The target is the ChrR-like cupin domain-containing protein from Chromobacterium.

Target sequence: MDNTAPILTSSSDWHWSPTPYPGADFVWLRRNPDGGGSALLKLAKGAKLPLHQHPGTEQVFVTAGKLKVGEHVLNKGDHLFIDAHVPHTVEALQATVYLTLSETDGVELLEPGQTG

Starting minibinder sequence: SYEAIFALAKKLFAEKNPDKVDLFEKAFKEAFKEFRKGSKLKLIKKELDKLYKYMKDKYGINPEDYKDALNIPQ

Structure prediction before any mutation:
Amino acid sequence: MDNTAPILTSSSDWHWSPTPYPGADFVWLRRNPDGGGSALLKLAKGAKLPLHQHPGTEQVFVTAGKLKVGEHVLNKGDHLFIDAHVPHTVEALQATVYLTLSETDGVELLEPGQTG
Amino acid sequence: SYEAIFALAKKLFAEKNPDKVDLFEKAFKEAFKEFRKGSKLKLIKKELDKLYKYMKDKYGINPEDYKDALNIPQ
Repeated sequence: MDNTAPILTSSSDWHWSPTPYPGADFVWLRRNPDGGGSALLKLAKGAKLPLHQHPGTEQVFVTAGKLKVGEHVLNKGDHLFIDAHVPHTVEALQATVYLTLSETDGVELLEPGQTG
Repeated sequence: SYEAIFALAKKLFAEKNPDKVDLFEKAFKEAFKEFRKGSKLKLIKKELDKLYKYMKDKYGINPEDYKDALNIPQ
């Protein structure tokens, strides 16, 4: 595999795209060739992502606001590691921006109370 | 939640293919029903690749025109 120069994504280049969920938008910062990558999520106060899990690991880092991930409340600067197949919900307790690092592509949406 | 994802996929497709929205709606509903059996919605590579292939092979619908609705970071 050939080495390439570092790839800069400046905040001035962020192009926010809608998710299916009201008040939640995203921008991919990097999409890895083999799946996964890094993205920013921007959630308006009260915006929610439904109960879900991933086939790979996920890391969450809050850059602004206050985010509830399952039973964990994350403030600016907080980090949460979520192992593969661990169900969780997401809710912005305030207007929030967070970085997500995903090991692989994919999501499975779950019914309330379901475990994967 | 499925309805929200379908609505976004249709919107993305329509922006590039405004004259084929009815075809997309039929194709997507058919493909999604076929591949969603048992468990709730699984938007993982294995299942998505089947859906993309089905829609492309049977209806000539390019995954690049709507797949972003199915590949949202969370």

All structures and binding outcomes here are computed predictions, not measurements.

The first mutant changes the binder's A to I at position 4, I to V at position 5 and Q to N at position 74. I'd call it a heavy loser in predicted binding against the parent, meaning the best design so far. In the parent, A4 and I5 rest on target P20, while Q74 touches target L49 and hydrogen-bonds to H52. The shorter asparagine may not reach as far, but the mutant has no reliable pose to inspect.

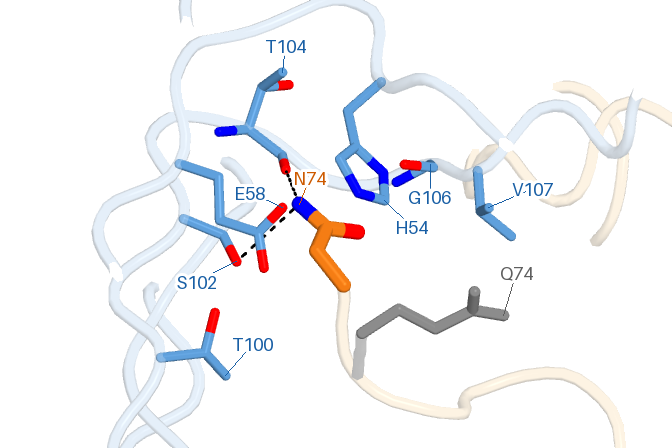
Q to N at position 74 near target H54, E58 and V107, with the old side chain gray, the new one orange and target residues blue. Dashes in these pictures mark polar contacts in a single prediction; some don't hold up in repeat predictions, and the text doesn't count them.

Next come S to N at position 39, I to W at position 72 and P to V at position 73. This mutant is predicted to bind far less tightly than the parent. Binder I72 originally lies against target T19, P20 and F26, and P73 against target F26, W28, A39 and L41. No dependable placement emerges, perhaps because tryptophan crowds this patch or valine loosens the tail.

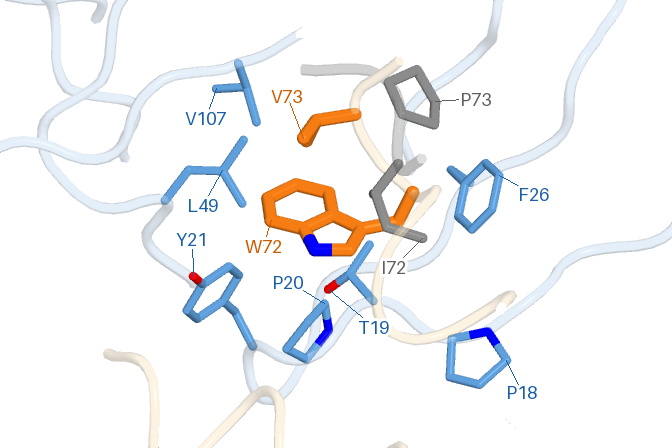
I to W at position 72 and P to V at position 73, near target P20, Y21 and F26.

With L to F at position 41 and I to E at position 44, predicted affinity is compromised. The parent's L41 has no lasting target contact, but its I44 sits on target P55 and G106. A charged glutamate plausibly suits that surface poorly, although the new pose is too uncertain to tell.

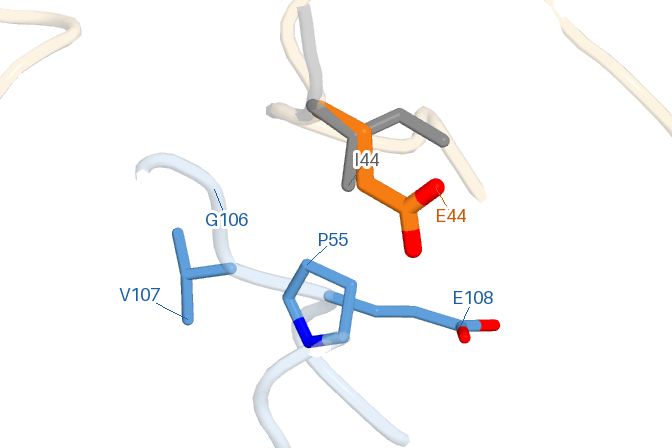
I to E at position 44, beside target P55 and G106.

With S to D at position 1, L to I at position 43 and P to V at position 73, expected affinity sinks far below the parent's. Binder S1 only grazes the target, whereas L43 pairs its backbone with target V107 and P73 meets the patch around target W28. The mutant finds no convincing pose. Losing the proline is again a suspect, though never the only change.

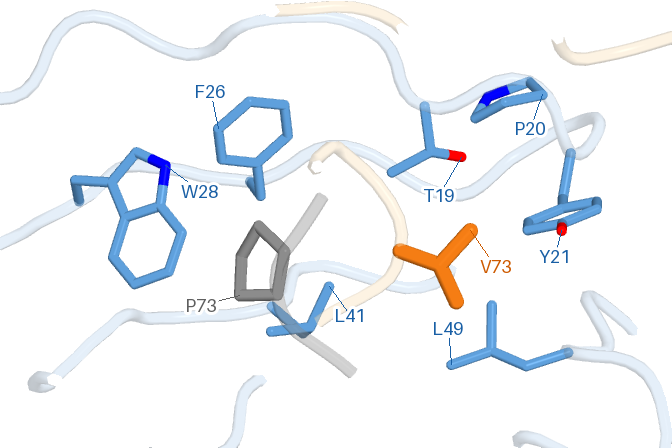
P to V at position 73, overlaid on the parent's pose near target F26, W28 and L41.

For K to V at position 42 and I to A at position 44, computed affinity is lower than the parent's. Binder K42 originally leans on target E108, and I44 on target P55 and G106. Both new side chains are smaller and may cover less surface, but their contacts cannot be assigned reliably.

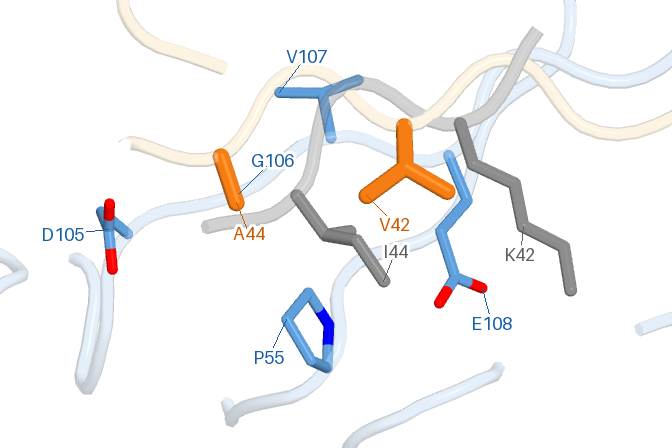
K to V at position 42 and I to A at position 44, near target P55, G106 and E108.

As for N to H at position 71 with P to L at position 73, the mutant is modelled to bind much more loosely. The parent's N71 merely brushes target W28 and R31, so P73 has more contact to lose. Leucine is hydrophobic but lacks the ring that restrains proline's backbone, which may explain why no clear pose forms.

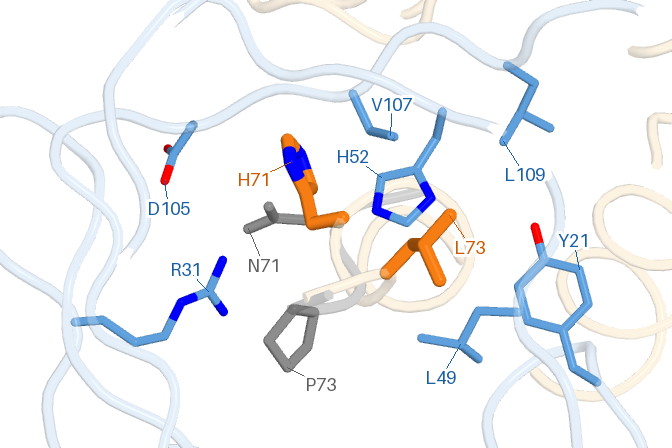
N to H at position 71 and P to L at position 73, overlaid on the parent's pose near target Y21, R31 and H52.

Take S to A at position 1, L to E at position 43 and I to V at position 44. I'd call this a loser for predicted binding, by a wide margin. Glutamate replaces a nonpolar partner of target V107, and valine shortens the side chain facing target P55. Either could unsettle the strand pairing, but the pose is unresolved. The starting design remains the parent.

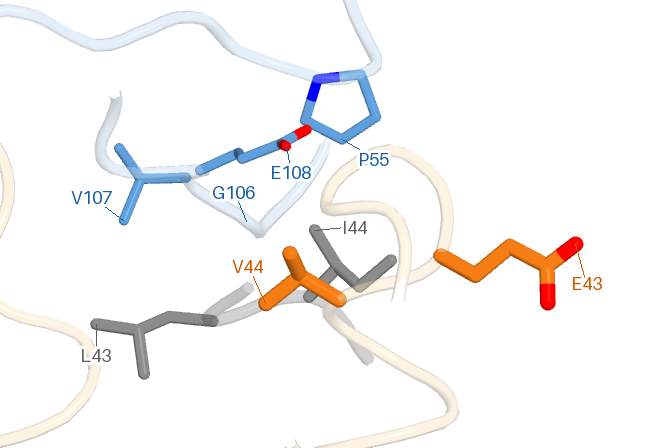
L to E at position 43 and I to V at position 44, overlaid on the parent's pose near target P55 and V107.

The next mutant carries L to F at position 8, I to Y at position 44 and Q to M at position 74. It is predicted to bind more tightly and becomes the parent. F8 keeps target T19 and P20 and adds P18, while Y44 extends from target P55 and G106 to V107 and E108. M74 retains target L49 and H52, adds Y21, P50 and V107, and hydrogen-bonds through its backbone to H52 and H54. Binder A4 and I5 loosen their hold on target P20. Aromatic rings suit prolines, and flexible methionine adapts to nonpolar surroundings, so broader packing probably explains the gain, though no single replacement can claim it.

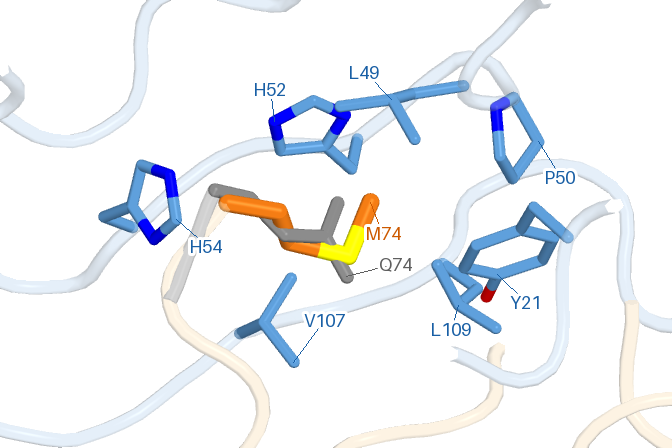
Q to M at position 74, among target Y21, L49, P50, H52 and V107.

With K to E at position 33, S to N at position 39 and I to T at position 72, predicted affinity is essentially unaltered, and the parent stays. Positions 33 and 39 have no persistent target contact before or after. T72 keeps target P20 and F26 but drops T19, and binder M74 loses its hydrogen bond to target H52. New packing by binder A4, I5 and M74 may compensate.

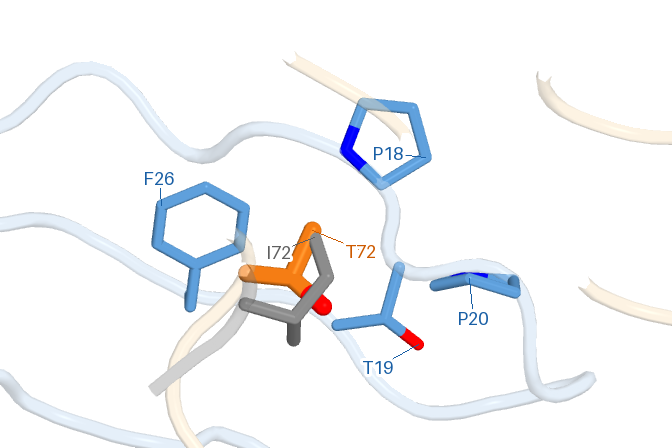
I to T at position 72, near target T19, P20 and F26.

After A to E at position 4, F to T at position 8 and N to E at position 71, modelled affinity falls below the parent's. E4 settles against target Y21, and E71 forms a salt bridge with target R31. However, T8 reaches only target P20, where the ring also covered P18 and T19. That lost coverage may outweigh the additions.

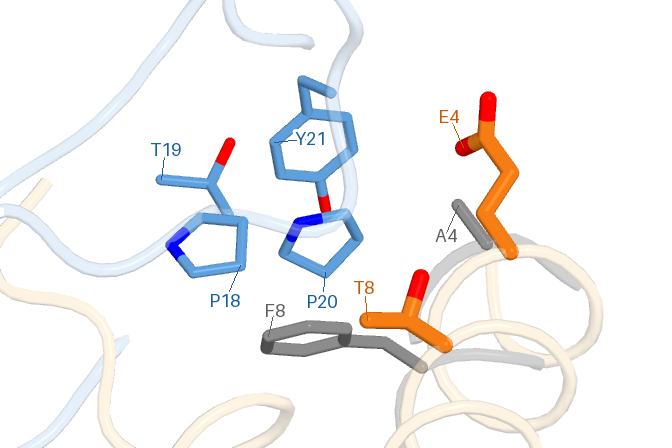
A to E at position 4 and F to T at position 8, along target P18 to Y21.

For Y to F at position 2 and K to Y at position 42, computed affinity is far lower than the parent's. Neither residue at position 2 holds the target steadily, and Y42 touches target E108 as lysine did. Yet the binder shifts: its L41 loses a backbone hydrogen bond to target L109, and Y44 leaves target V107 and E108. New polar contacts from binder K40 and N71 apparently cannot make up for this.

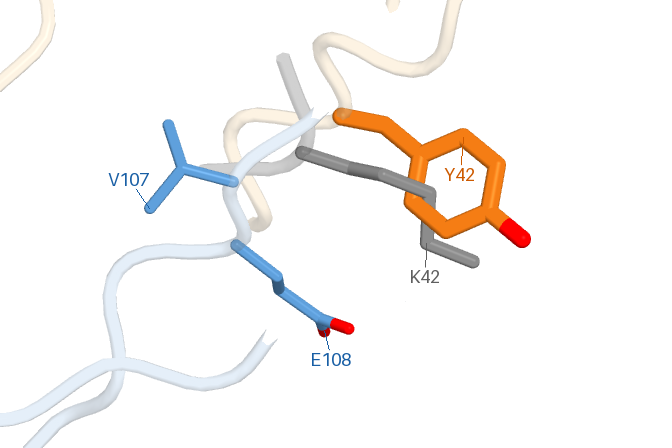
K to Y at position 42, beside target V107 and E108.

As for F to Y at position 13 with K to E at position 33, the mutant is expected to bind much like the parent, which is kept. Neither helix position engages the target consistently, before or after. Target L109 trades packing and a hydrogen bond with binder L41 for similar contacts with binder Y2, possibly an even exchange.

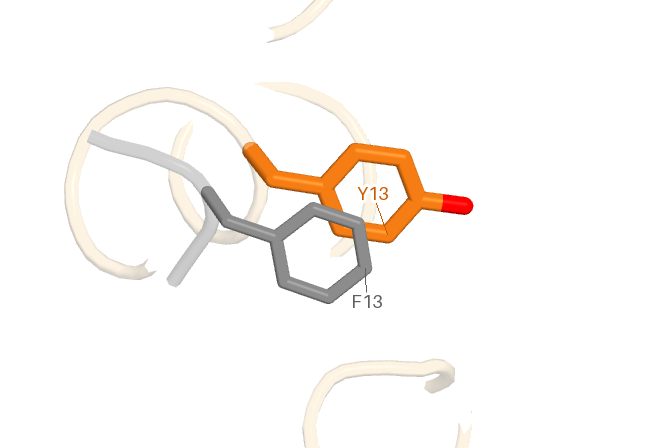
F to Y at position 13, with no target residue near enough to draw.

Now take F to L at position 32, K to E at position 33 and I to T at position 72. I'd call this a winner for predicted binding, and all three are carried forward. Positions 32 and 33 still lack stable target contacts, and T72 keeps target P20 and F26 without T19. Binder Y2 takes over from binder L41 at target L109, and A4 gains target Y21. E33 and T72 were neutral alongside N39, which suggests that gaining L32 or keeping S39 matters. The contacts do not show why.

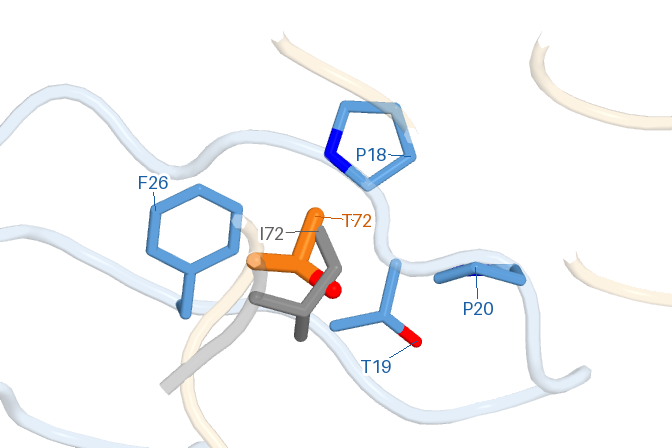
I to T at position 72, with target P18, T19, P20 and F26.

The mutant with Y to F at position 2 and N to R at position 71 is predicted to bind less tightly than the parent. Lacking the hydroxyl, F2 loses the hydrogen bond to the backbone of target L109 and only skims that residue. R71 brings a positive charge close to target R31, where repulsion is likely. Either could be responsible, despite added packing by binder S39 and K40.

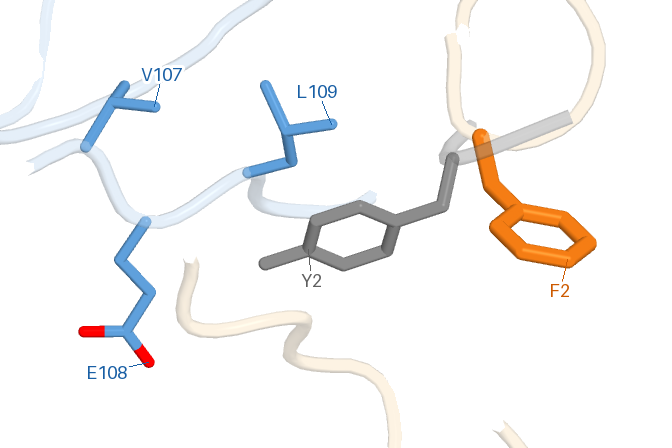
Y to F at position 2, near target V107, E108 and L109.

With Y to E at position 2, L to M at position 43 and Y to I at position 44, predicted affinity is severely compromised. M43 preserves the backbone pairing and packing with target V107. E2, however, lets go of target L109, and I44 keeps only target G106, losing P55 and V107. The two missing tyrosines seem the likelier cause.

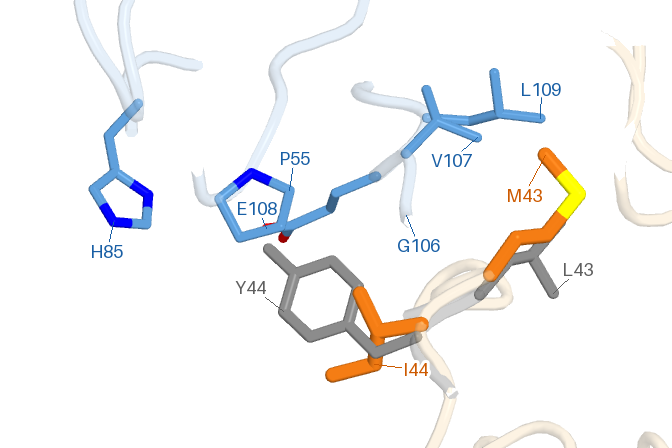
L to M at position 43 and Y to I at position 44, near target P55, G106 and V107.

After K to H at position 40, Y to M at position 44 and M to Q at position 74, expected affinity drops below the parent's. H40 swaps a salt bridge with target E108 for a hydrogen bond and added packing. M44 loses target P55 and V107, while Q74 gives up target Y21, L49, P50 and L109. As before, positions 44 and 74 appear to reward broad coverage.

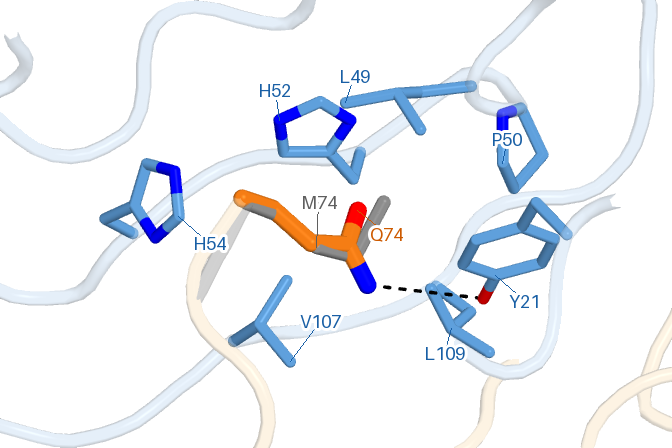
M to Q at position 74, among target Y21, P50, H52 and L109.

For A to L at position 69 and M to H at position 74, computed affinity is far lower than the parent's. Position 69 only grazes target P20 either way. H74 gains hydrogen bonds to target Y21 and H52 but loses L49, P50 and L109. A rigid, polar ring is probably a poor substitute for methionine here, although L69 may contribute too.

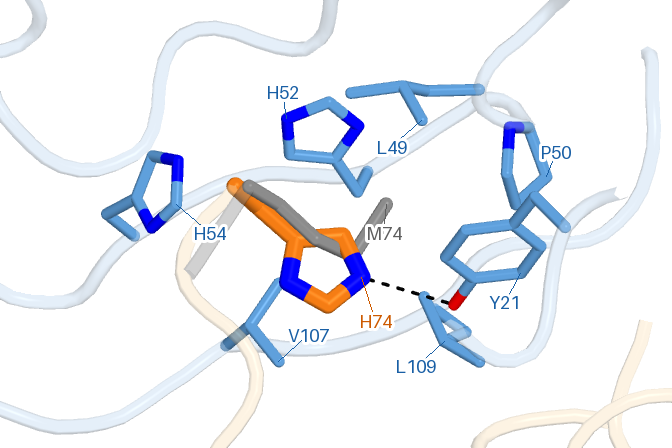
M to H at position 74, among target Y21, L49, P50 and H52.

As for S to L at position 1 with F to L at position 6, the mutant is modelled to bind more tightly and becomes the parent. Where serine made only glancing contact, L1 lies against target L109, L110 and E111. Binder S39 gains a backbone hydrogen bond with target E111, while binder Y2 and I5 release target L109, so those contacts seem dispensable. The larger nonpolar side chain at position 1 is a plausible cause, but position 6, without regular target contact either way, could act indirectly.

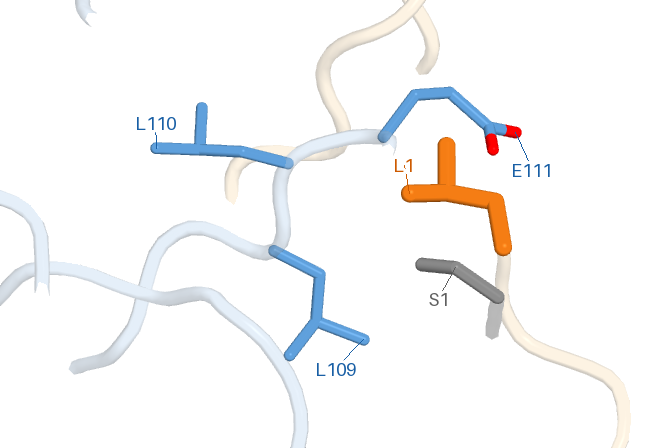
S to L at position 1, beside target L109, L110 and E111.

Consider L to F at position 1, A to P at position 69 and N to L at position 71. I'd call this a heavy loser for predicted binding. F1 touches the same target residues as leucine, and P69 remains at the fringe. L71 loses the backbone hydrogen bond to target W28, and binder T72 slips off target P20. A distorted tail could explain the drop, though the contact changes are modest for its size.

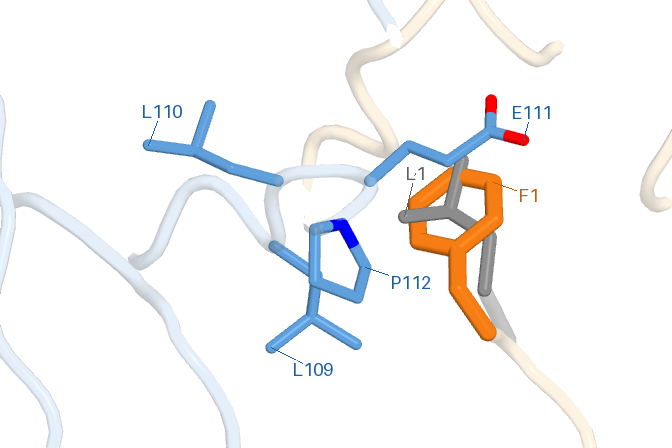
L to F at position 1, beside target L109 to P112.

The best design overall combines S to L at position 1, F to L at position 6, L to F at position 8, F to L at position 32, K to E at position 33, I to Y at position 44, I to T at position 72 and Q to M at position 74. It is predicted to bind far better than the start, with a confidently modelled interface.

Its sequence: LYEAILAFAKKLFAEKNPDKVDLFEKAFKEALEEFRKGSKLKLYKKELDKLYKYMKDKYGINPEDYKDALNTPM

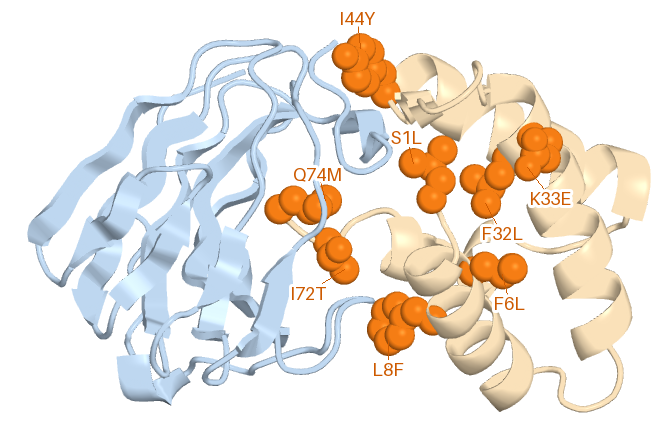
The whole complex, with the target pale blue, the binder pale orange and side chains that differ from the start as orange spheres.

The predictions favor a binder that runs alongside the target's backbone, with binder S39, L41 and L43 hydrogen-bonded to target E111, L109 and V107, respectively. Around this pairing, binder K40 and K42 lie against target E108, and R36 forms a salt bridge with target E111. Tyrosine is favored at position 44, spanning target P55 to G106 and V107, and leucine at position 1, covering target L109 to E111.

They also favor nonpolar coverage elsewhere: an aromatic ring at position 8 over target P18 to P20, proline at position 73 against target F26 and W28, and flexible methionine at position 74 among target Y21, P50, H52 and L109. Position 72 accepts isoleucine or threonine, and position 71 is best left as asparagine, whose backbone bonds to target W28.

The predictions discourage replacing P73, putting polar side chains at position 74, shrinking positions 8 or 44, changing K42, and placing positive charge beside target R31. Because the replacements came in groups, each preference is an inference. Across these mutants, an added salt bridge or hydrogen bond seldom rescues predicted affinity once broad packing is lost.